# Mutating a nanobody against a phage gp6-like head-tail connector protein

The target was a phage gp6-like head-tail connector protein, with this sequence: MDIIALALPLVKARLNRLAGDTTLDGYLESRLRGVQQEMERTGIVLNAESPDDLMLLVDLTVWEYGNRDKAAGVPDWLRLRRRERWLHREEGTP

The starting nanobody, numbered sequentially like the target, was: QVQLQESGGGLVQAGGSLRLSCAASGSIFPLETAGWYRQAPGKQREFVAISYGDITLPAGSVKGRFTISRDNAKNTVYLQMNSLEPEDTAVYYCNVMDYKKSYWGQGTQVTVSA

Backbone model:
Amino acid sequence: MDIIALALPLVKARLNRLAGDTTLDGYLESRLRGVQQEMERTGIVLNAESPDDLMLLVDLTVWEYGNRDKAAGVPDWLRLRRRERWLHREEGTP
Amino acid sequence: QVQLQESGGGLVQAGGSLRLSCAASGSIFPLETAGWYRQAPGKQREFVAISYGDITLPAGSVKGRFTISRDNAKNTVYLQMNSLEPEDTAVYYCNVMDYKKSYWGQGTQVTVSA
Repeated sequence: MDIIALALPLVKARLNRLAGDTTLDGYLESRLRGVQQEMERTGIVLNAESPDDLMLLVDLTVWEYGNRDKAAGVPDWLRLRRRERWLHREEGTP
Repeated sequence: QVQLQESGGGLVQAGGSLRLSCAASGSIFPLETAGWYRQAPGKQREFVAISYGDITLPAGSVKGRFTISRDNAKNTVYLQMNSLEPEDTAVYYCNVMDYKKSYWGQGTQVTVSA
């Protein structure tokens, strides 16, 4: 299953949007892909079958949405989760 | 340290039902996310169902047959598995997450005979 398809309803739930409200679906999918791409540029390839990877993508996207008009950096707890994943980025290689 | 104890697995005939339970104990924060994953022999671990906030999301292959639920007061996650098929045979793993980290159970075997 596509990790974006799994993440979208979880992002919507965090933003208090009803499942049937599709108003932001295209925008949120675009932001999810953007966050995924940024991590891929640094060598992180997210695994849809990893709950840690799924929730990292969800949490980063939710934070980005809530802070899209601010100069704030990613919170430490979330930055450290991404850094830890980056340190193990090569363990997912076949 | 959080420990997860899965139970409810076993041998069942095709068409049967099982209810898996996963009880979390130890020093835990309120559960944000809970889920079930499974691994069949010779296959990669795959997503079965996840519960997050007030939504649930089953995998397409089990939609309509499996239902995830949880009881936050007991820190327990359930998987009701109905209309079981031989292809559902796997070790089922519980996963829970608080805001800090995720935890995995040791797995419970589910075997569905034809």

All structures and binding outcomes described here were computed, not measured.

## Step 1

The nanobody received two CDR3 mutations, D to I at position 98 and K to H at position 100. Neither original residue touched the target consistently. The modelled interface improved, and the pair entered the baseline.

H100 packed against the target's W77, while I98 made no lasting contact and the binder's M97 lost the target's P51. A ring meeting tryptophan plausibly helped, although neither mutation was tested alone.

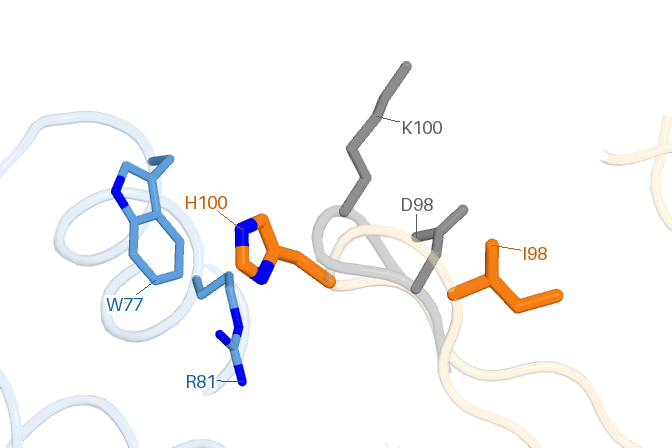
K to H at position 100 and D to I at position 98 near target W77 and R81, with old side chains gray, new ones orange and target residues blue. Throughout, dashed lines are the polar contacts of just the one model drawn; the discussion ignores those that don't recur across predictions.

## Step 2

In CDR2, the mutation was I to V at position 50, where isoleucine only grazed the target's L10 and L54. The calculation strongly disfavored it.

No reliable binding arrangement emerged. Such light contacts hardly explain the cost of one methylene group; isoleucine may also have supported neighboring binder residues.

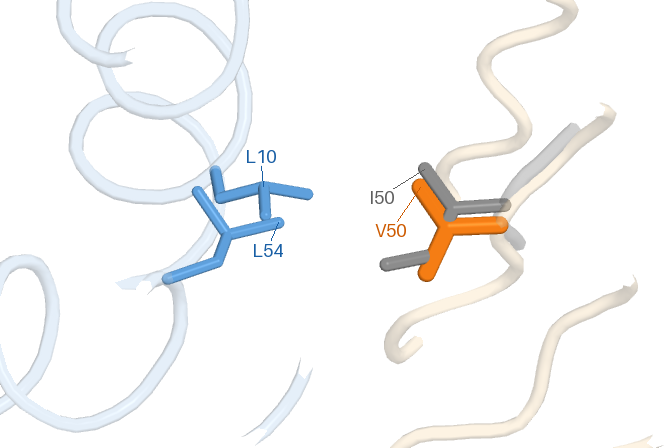
I to V at position 50, with target L10 and L54.

## Step 3

CDR2 changed from I to Y at position 55 and from L to E at position 57. I55 had rested on the target's L10 and A13, and L57 on its L6 and P9. The pair came out behind in the prediction.

Y55 lay against P9 and L10, but E57 merely brushed L6. A carboxylate probably suited this nonpolar helix face poorly, though the tyrosine may have shared the blame.

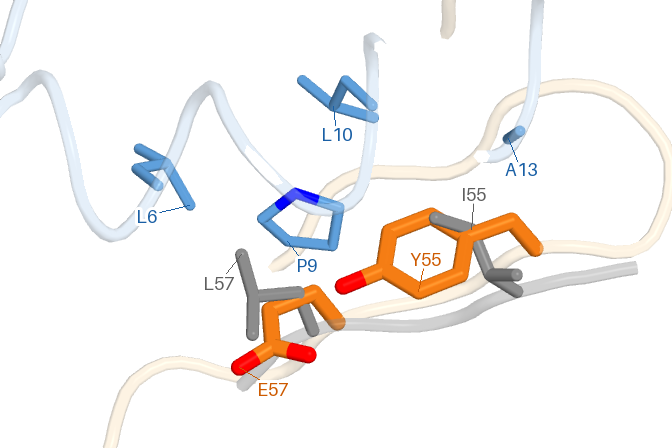
I to Y at position 55 and L to E at position 57, with target L6, P9, L10 and A13.

## Step 4

The mutations were T to V at position 33 in CDR1 and M to T at position 97 in CDR3. Both original residues leaned on the target's M55. Together, the changes were predicted to impair binding severely.

The variant could not be placed on the target with confidence. Shortening M97 may have uncovered M55, but the valine's effect could not be separated.

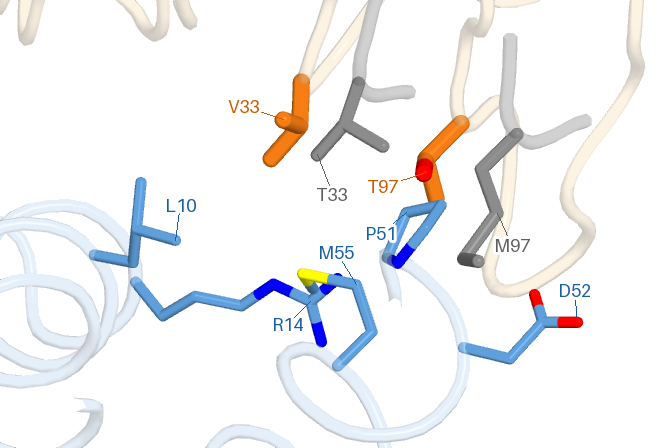
T to V at position 33 and M to T at position 97, with target P51, D52 and M55.

## Step 5

This step combined L to M at position 57 with H to W at position 100. Leucine had covered the target's L6 and P9, and histidine its W77. The modelled interface deteriorated, so the baseline stood.

M57 kept the same partners, and W100 reached the target's R81 as well as W77. These contacts did not explain the decline: touching more of the target was no guarantee of a better fit.

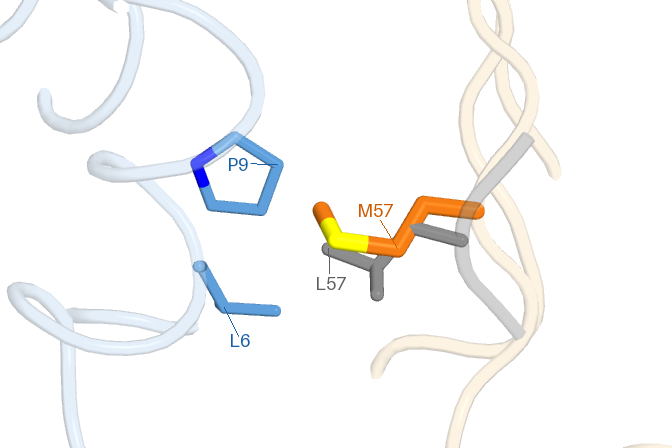
L to M at position 57, with target L6 and P9.

## Step 6

The binder changed from Y to S at position 52 in CDR2 and from S to V at position 102 in CDR3. Y52 had packed against the target's L10, A13 and R14 and hydrogen-bonded to R14; S102 had hydrogen-bonded to the target's D52. The variant fell far behind in the prediction.

Its position on the target became uncertain. Serine lacks tyrosine's reach and valine has no hydroxyl, so both sites probably lost useful interactions.

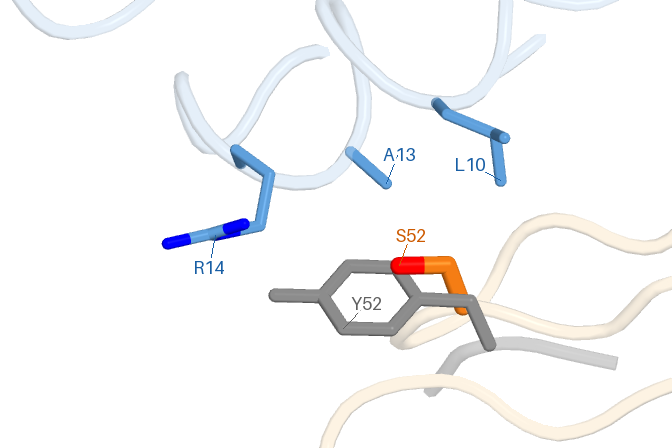
Y to S at position 52, with target L10, A13 and R14.

## Step 7

The sole mutation was T to P at position 33, where threonine sat against the target's M55. The calculation strongly favored it, and it joined the baseline.

P33 still touched M55, and the binder's H100 gained contact with the target's R81. Proline offers a nonpolar ring and restricts the backbone, so it may have held CDR1 in a suitable shape, which the valine in step 4 could not do in the same way.

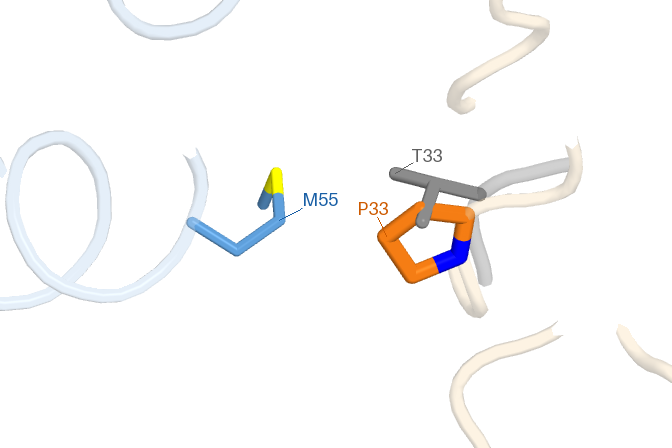
T to P at position 33, with target M55.

## Step 8

Next came L to V at position 57 and Y to R at position 99 in CDR3. L57 had contacted the target's L6 and P9, while Y99 had no stable partner. The pair was predicted to improve binding and was carried forward.

V57 preserved both contacts, and R99 did not engage the target steadily. A compact side chain evidently sufficed at position 57, but the contacts left the gain unexplained.

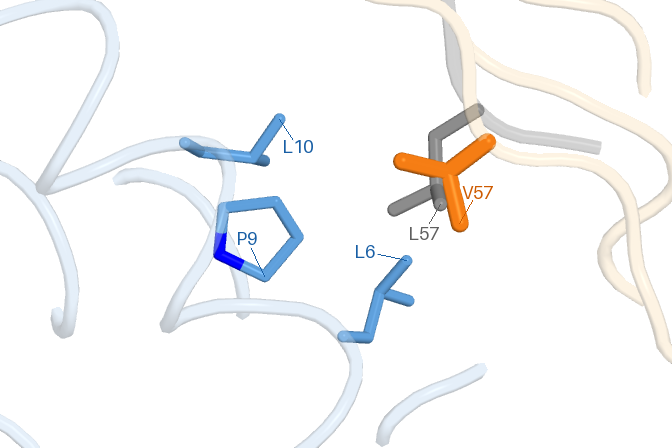
L to V at position 57, with target L6, P9 and L10.

## Step 9

The mutations were Y to A at position 52 and S to A at position 102. Tyrosine had spanned the target's L10, R14 and M55, and serine had hydrogen-bonded to its D52. The modelled interface deteriorated sharply.

A52 only skimmed L10 and A13, and A102 scarcely reached D52. The binder's I55 also lost L10, and V57 lost L6, suggesting that trimming these side chains loosened the wider CDR2 surface.

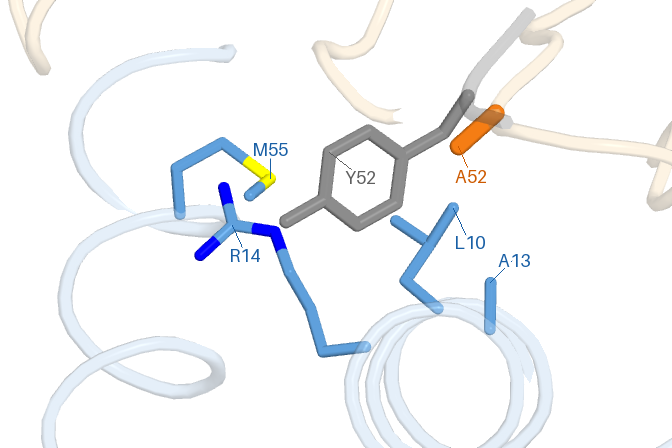
Y to A at position 52, with target L10, A13, R14 and M55.

## Step 10

This variant carried L to P at position 31 in CDR1 and Y to H at position 52. L31 had no persistent target contact, whereas Y52 lay against the target's L10, R14 and M55. The calculation disfavored the combination.

P31 found no partner either. H52 retained L10 and R14 but not M55, and the binder's I55 lost L10. The smaller ring probably filled the site less completely, although proline could also have altered CDR1.

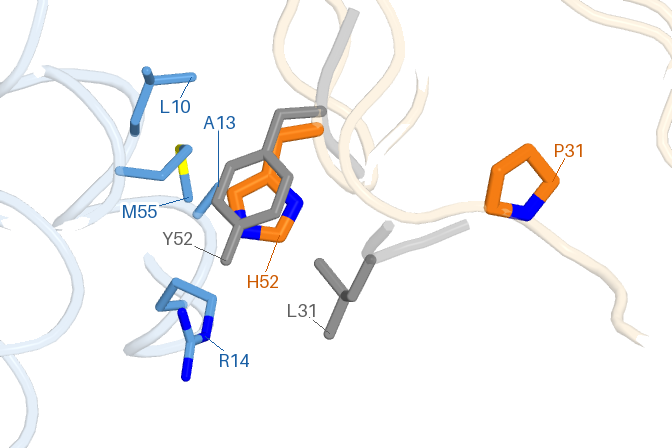
L to P at position 31 and Y to H at position 52, with target L10, A13, R14 and M55.

## Step 11

The changes were P to G at position 30 in CDR1 and G to L at position 53 in CDR2. Neither original residue made steady contact with the target. This design came out ahead in the prediction and became the baseline.

L53 settled against the target's A13 and R14, while G30 remained unengaged. Leucine likely extended the packing along the helix, since arginine's stem offers nonpolar surface, but a contribution from glycine remained possible.

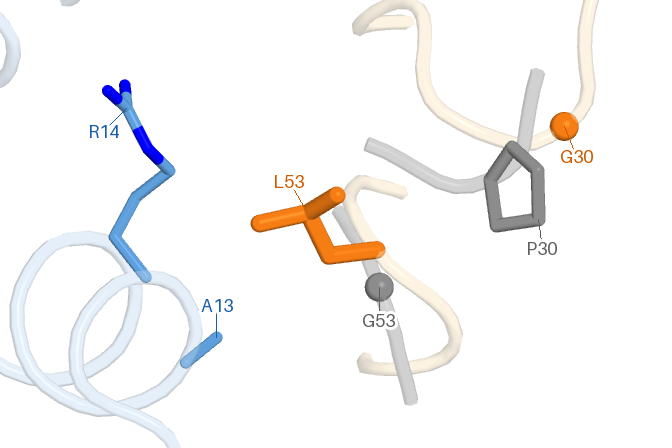
P to G at position 30 and G to L at position 53, with target A13 and R14.

## Step 12

In CDR3, the mutation was N to F at position 95, where asparagine touched the target's P51. It was predicted to impair binding.

F95 still met P51. The binder's Y37 gained the target's E49, and S102 made a backbone hydrogen bond with the target's D52, but V57 lost the target's L6. The bulky ring may have shifted the nanobody, trading one edge of the interface for another.

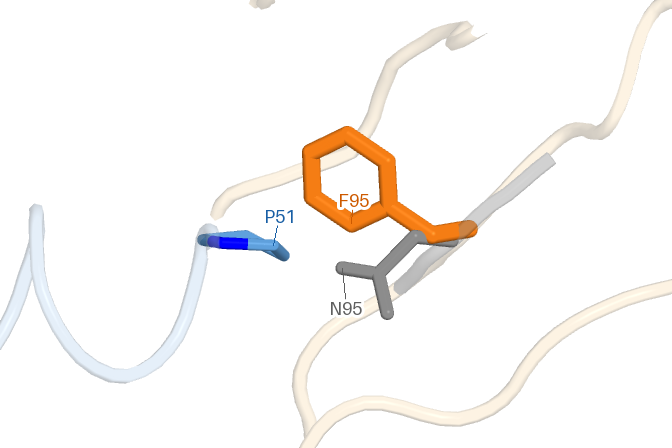
N to F at position 95, with target P51.

## Step 13

This step paired Y to E at position 52 with H to D at position 100. Y52 had packed on the target's L10, R14 and M55, and H100 on its W77 and R81; each had hydrogen-bonded to its arginine partner. The variant came out behind in the prediction.

E52 formed a salt bridge with R14 but gave up L10 and M55. D100 kept its neighbors without the hydrogen bond. The binder's F47 and V57 gained the target's E49 and L10, respectively. Charge pairing apparently could not replace what the rings had provided.

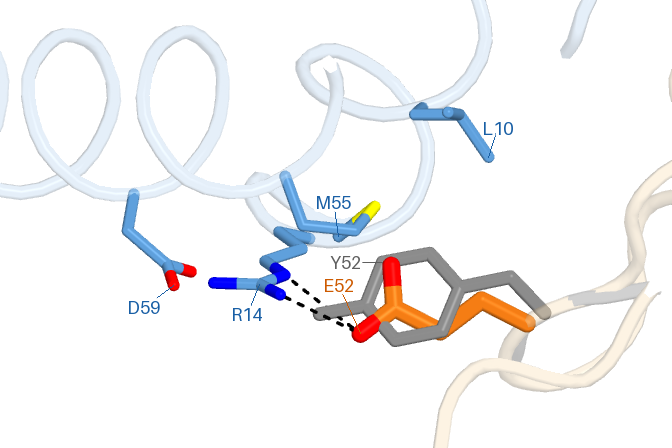
Y to E at position 52, with target L10, R14, M55 and D59.

## Step 14

CDR2 received I to E at position 50 and Y to T at position 52. Both original residues pressed against the target's L10, and tyrosine also engaged its R14 and M55. The calculation weighed heavily against the pair.

No dependable complex was predicted. Placing a charge beside leucine while removing the aromatic ring probably undermined the hydrophobic center.

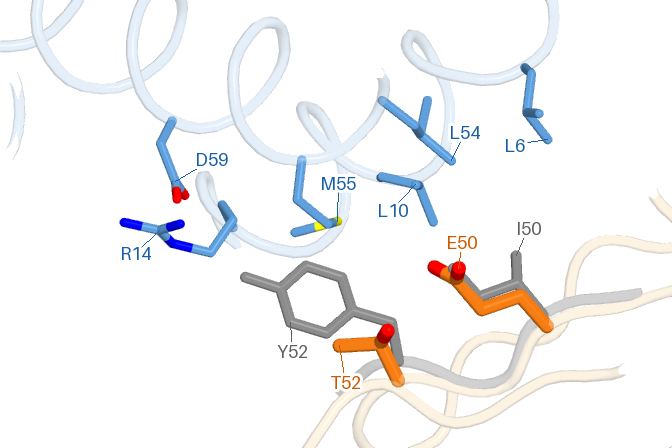
I to E at position 50 and Y to T at position 52, laid onto the baseline's pose, with target L10, R14 and M55.

## Step 15

The mutations were Y to K at position 52 and I to F at position 55. Y52 had contacted the target's L10, R14 and M55, and I55 its P9, L10 and A13. The modelled interface deteriorated greatly.

K52 touched L10, A13 and R14 but lost M55 and the hydrogen bond to R14. F55 left L10 and spread toward the target's K12, R17, L18 and A19, while the binder's L53 lost R14. The larger ring may have displaced CDR2, and lysine beside arginine was probably unhelpful.

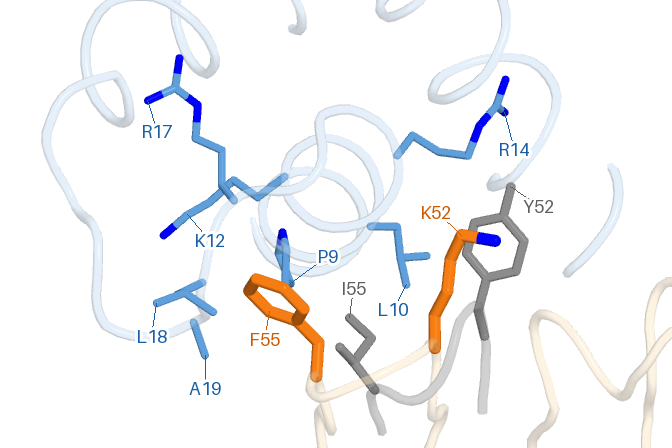
Y to K at position 52 and I to F at position 55, with target P9, L10, K12, R14, R17, L18 and A19.

## Step 16

The binder changed from Y to R at position 52 and from L to F at position 53. Tyrosine had covered the target's L10, R14 and M55, and leucine its A13 and R14. The result trailed the baseline by a wide margin in the prediction.

F53 kept leucine's partners. R52 formed a salt bridge with the target's D59 and a hydrogen bond to the L10 backbone, but lay close to the similarly charged R14. The binder's I55 lost L10, and M97 lost the target's P51 and D52. Repulsion and lost packing likely outweighed the new polar bonds.

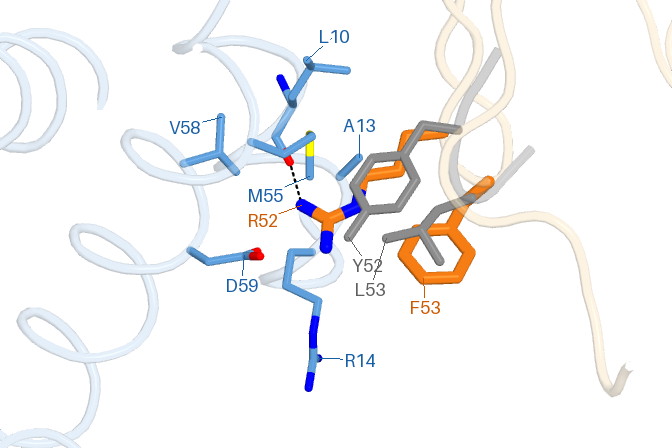
Y to R at position 52 and L to F at position 53, with target L10, A13, R14, M55 and D59.

## The resulting design

The best design came from step 11 and carried G30, P33, L53, V57, I98, R99 and H100. It finished far ahead of the start in the prediction, with a confidently modelled interface.

Its sequence was: QVQLQESGGGLVQAGGSLRLSCAASGSIFGLEPAGWYRQAPGKQREFVAISYLDITVPAGSVKGRFTISRDNAKNTVYLQMNSLEPEDTAVYYCNVMIRHKSYWGQGTQVTVSA

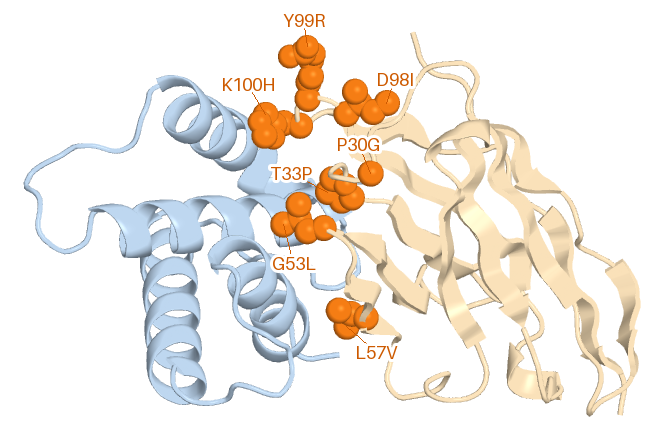
The whole final complex, with the target pale blue, the binder pale orange and side chains differing from the start as orange spheres.

## What the predictions favored

Along the target helix bearing L6, P9, L10, A13 and R14, the predictions favored aliphatic side chains in CDR2: I50, L53, I55 and V57. Among these sat the binder's Y52, combining aromatic packing with a hydrogen bond to R14. Every variant replacing it fell behind, although each carried a second mutation.

Against the target's M55, the favored binder residues were P33, the clearest individual gain, and M97. The binder's Y37, N95, M97 and W104 surrounded the target's P51, and its framework F47 covered L6. The polar contacts of the best model included a hydroxyl at binder position 102 for the target's D52, and histidine at position 100, which lay against the target's W77 and hydrogen-bonded to R81.

The calculations argued against shortening the binder's I50 or enlarging N95 to phenylalanine. Less directly, since these came in pairs, they disfavored aromatic rings at positions 53 and 55 and charges at positions 50, 52 and 57, even where a salt bridge formed.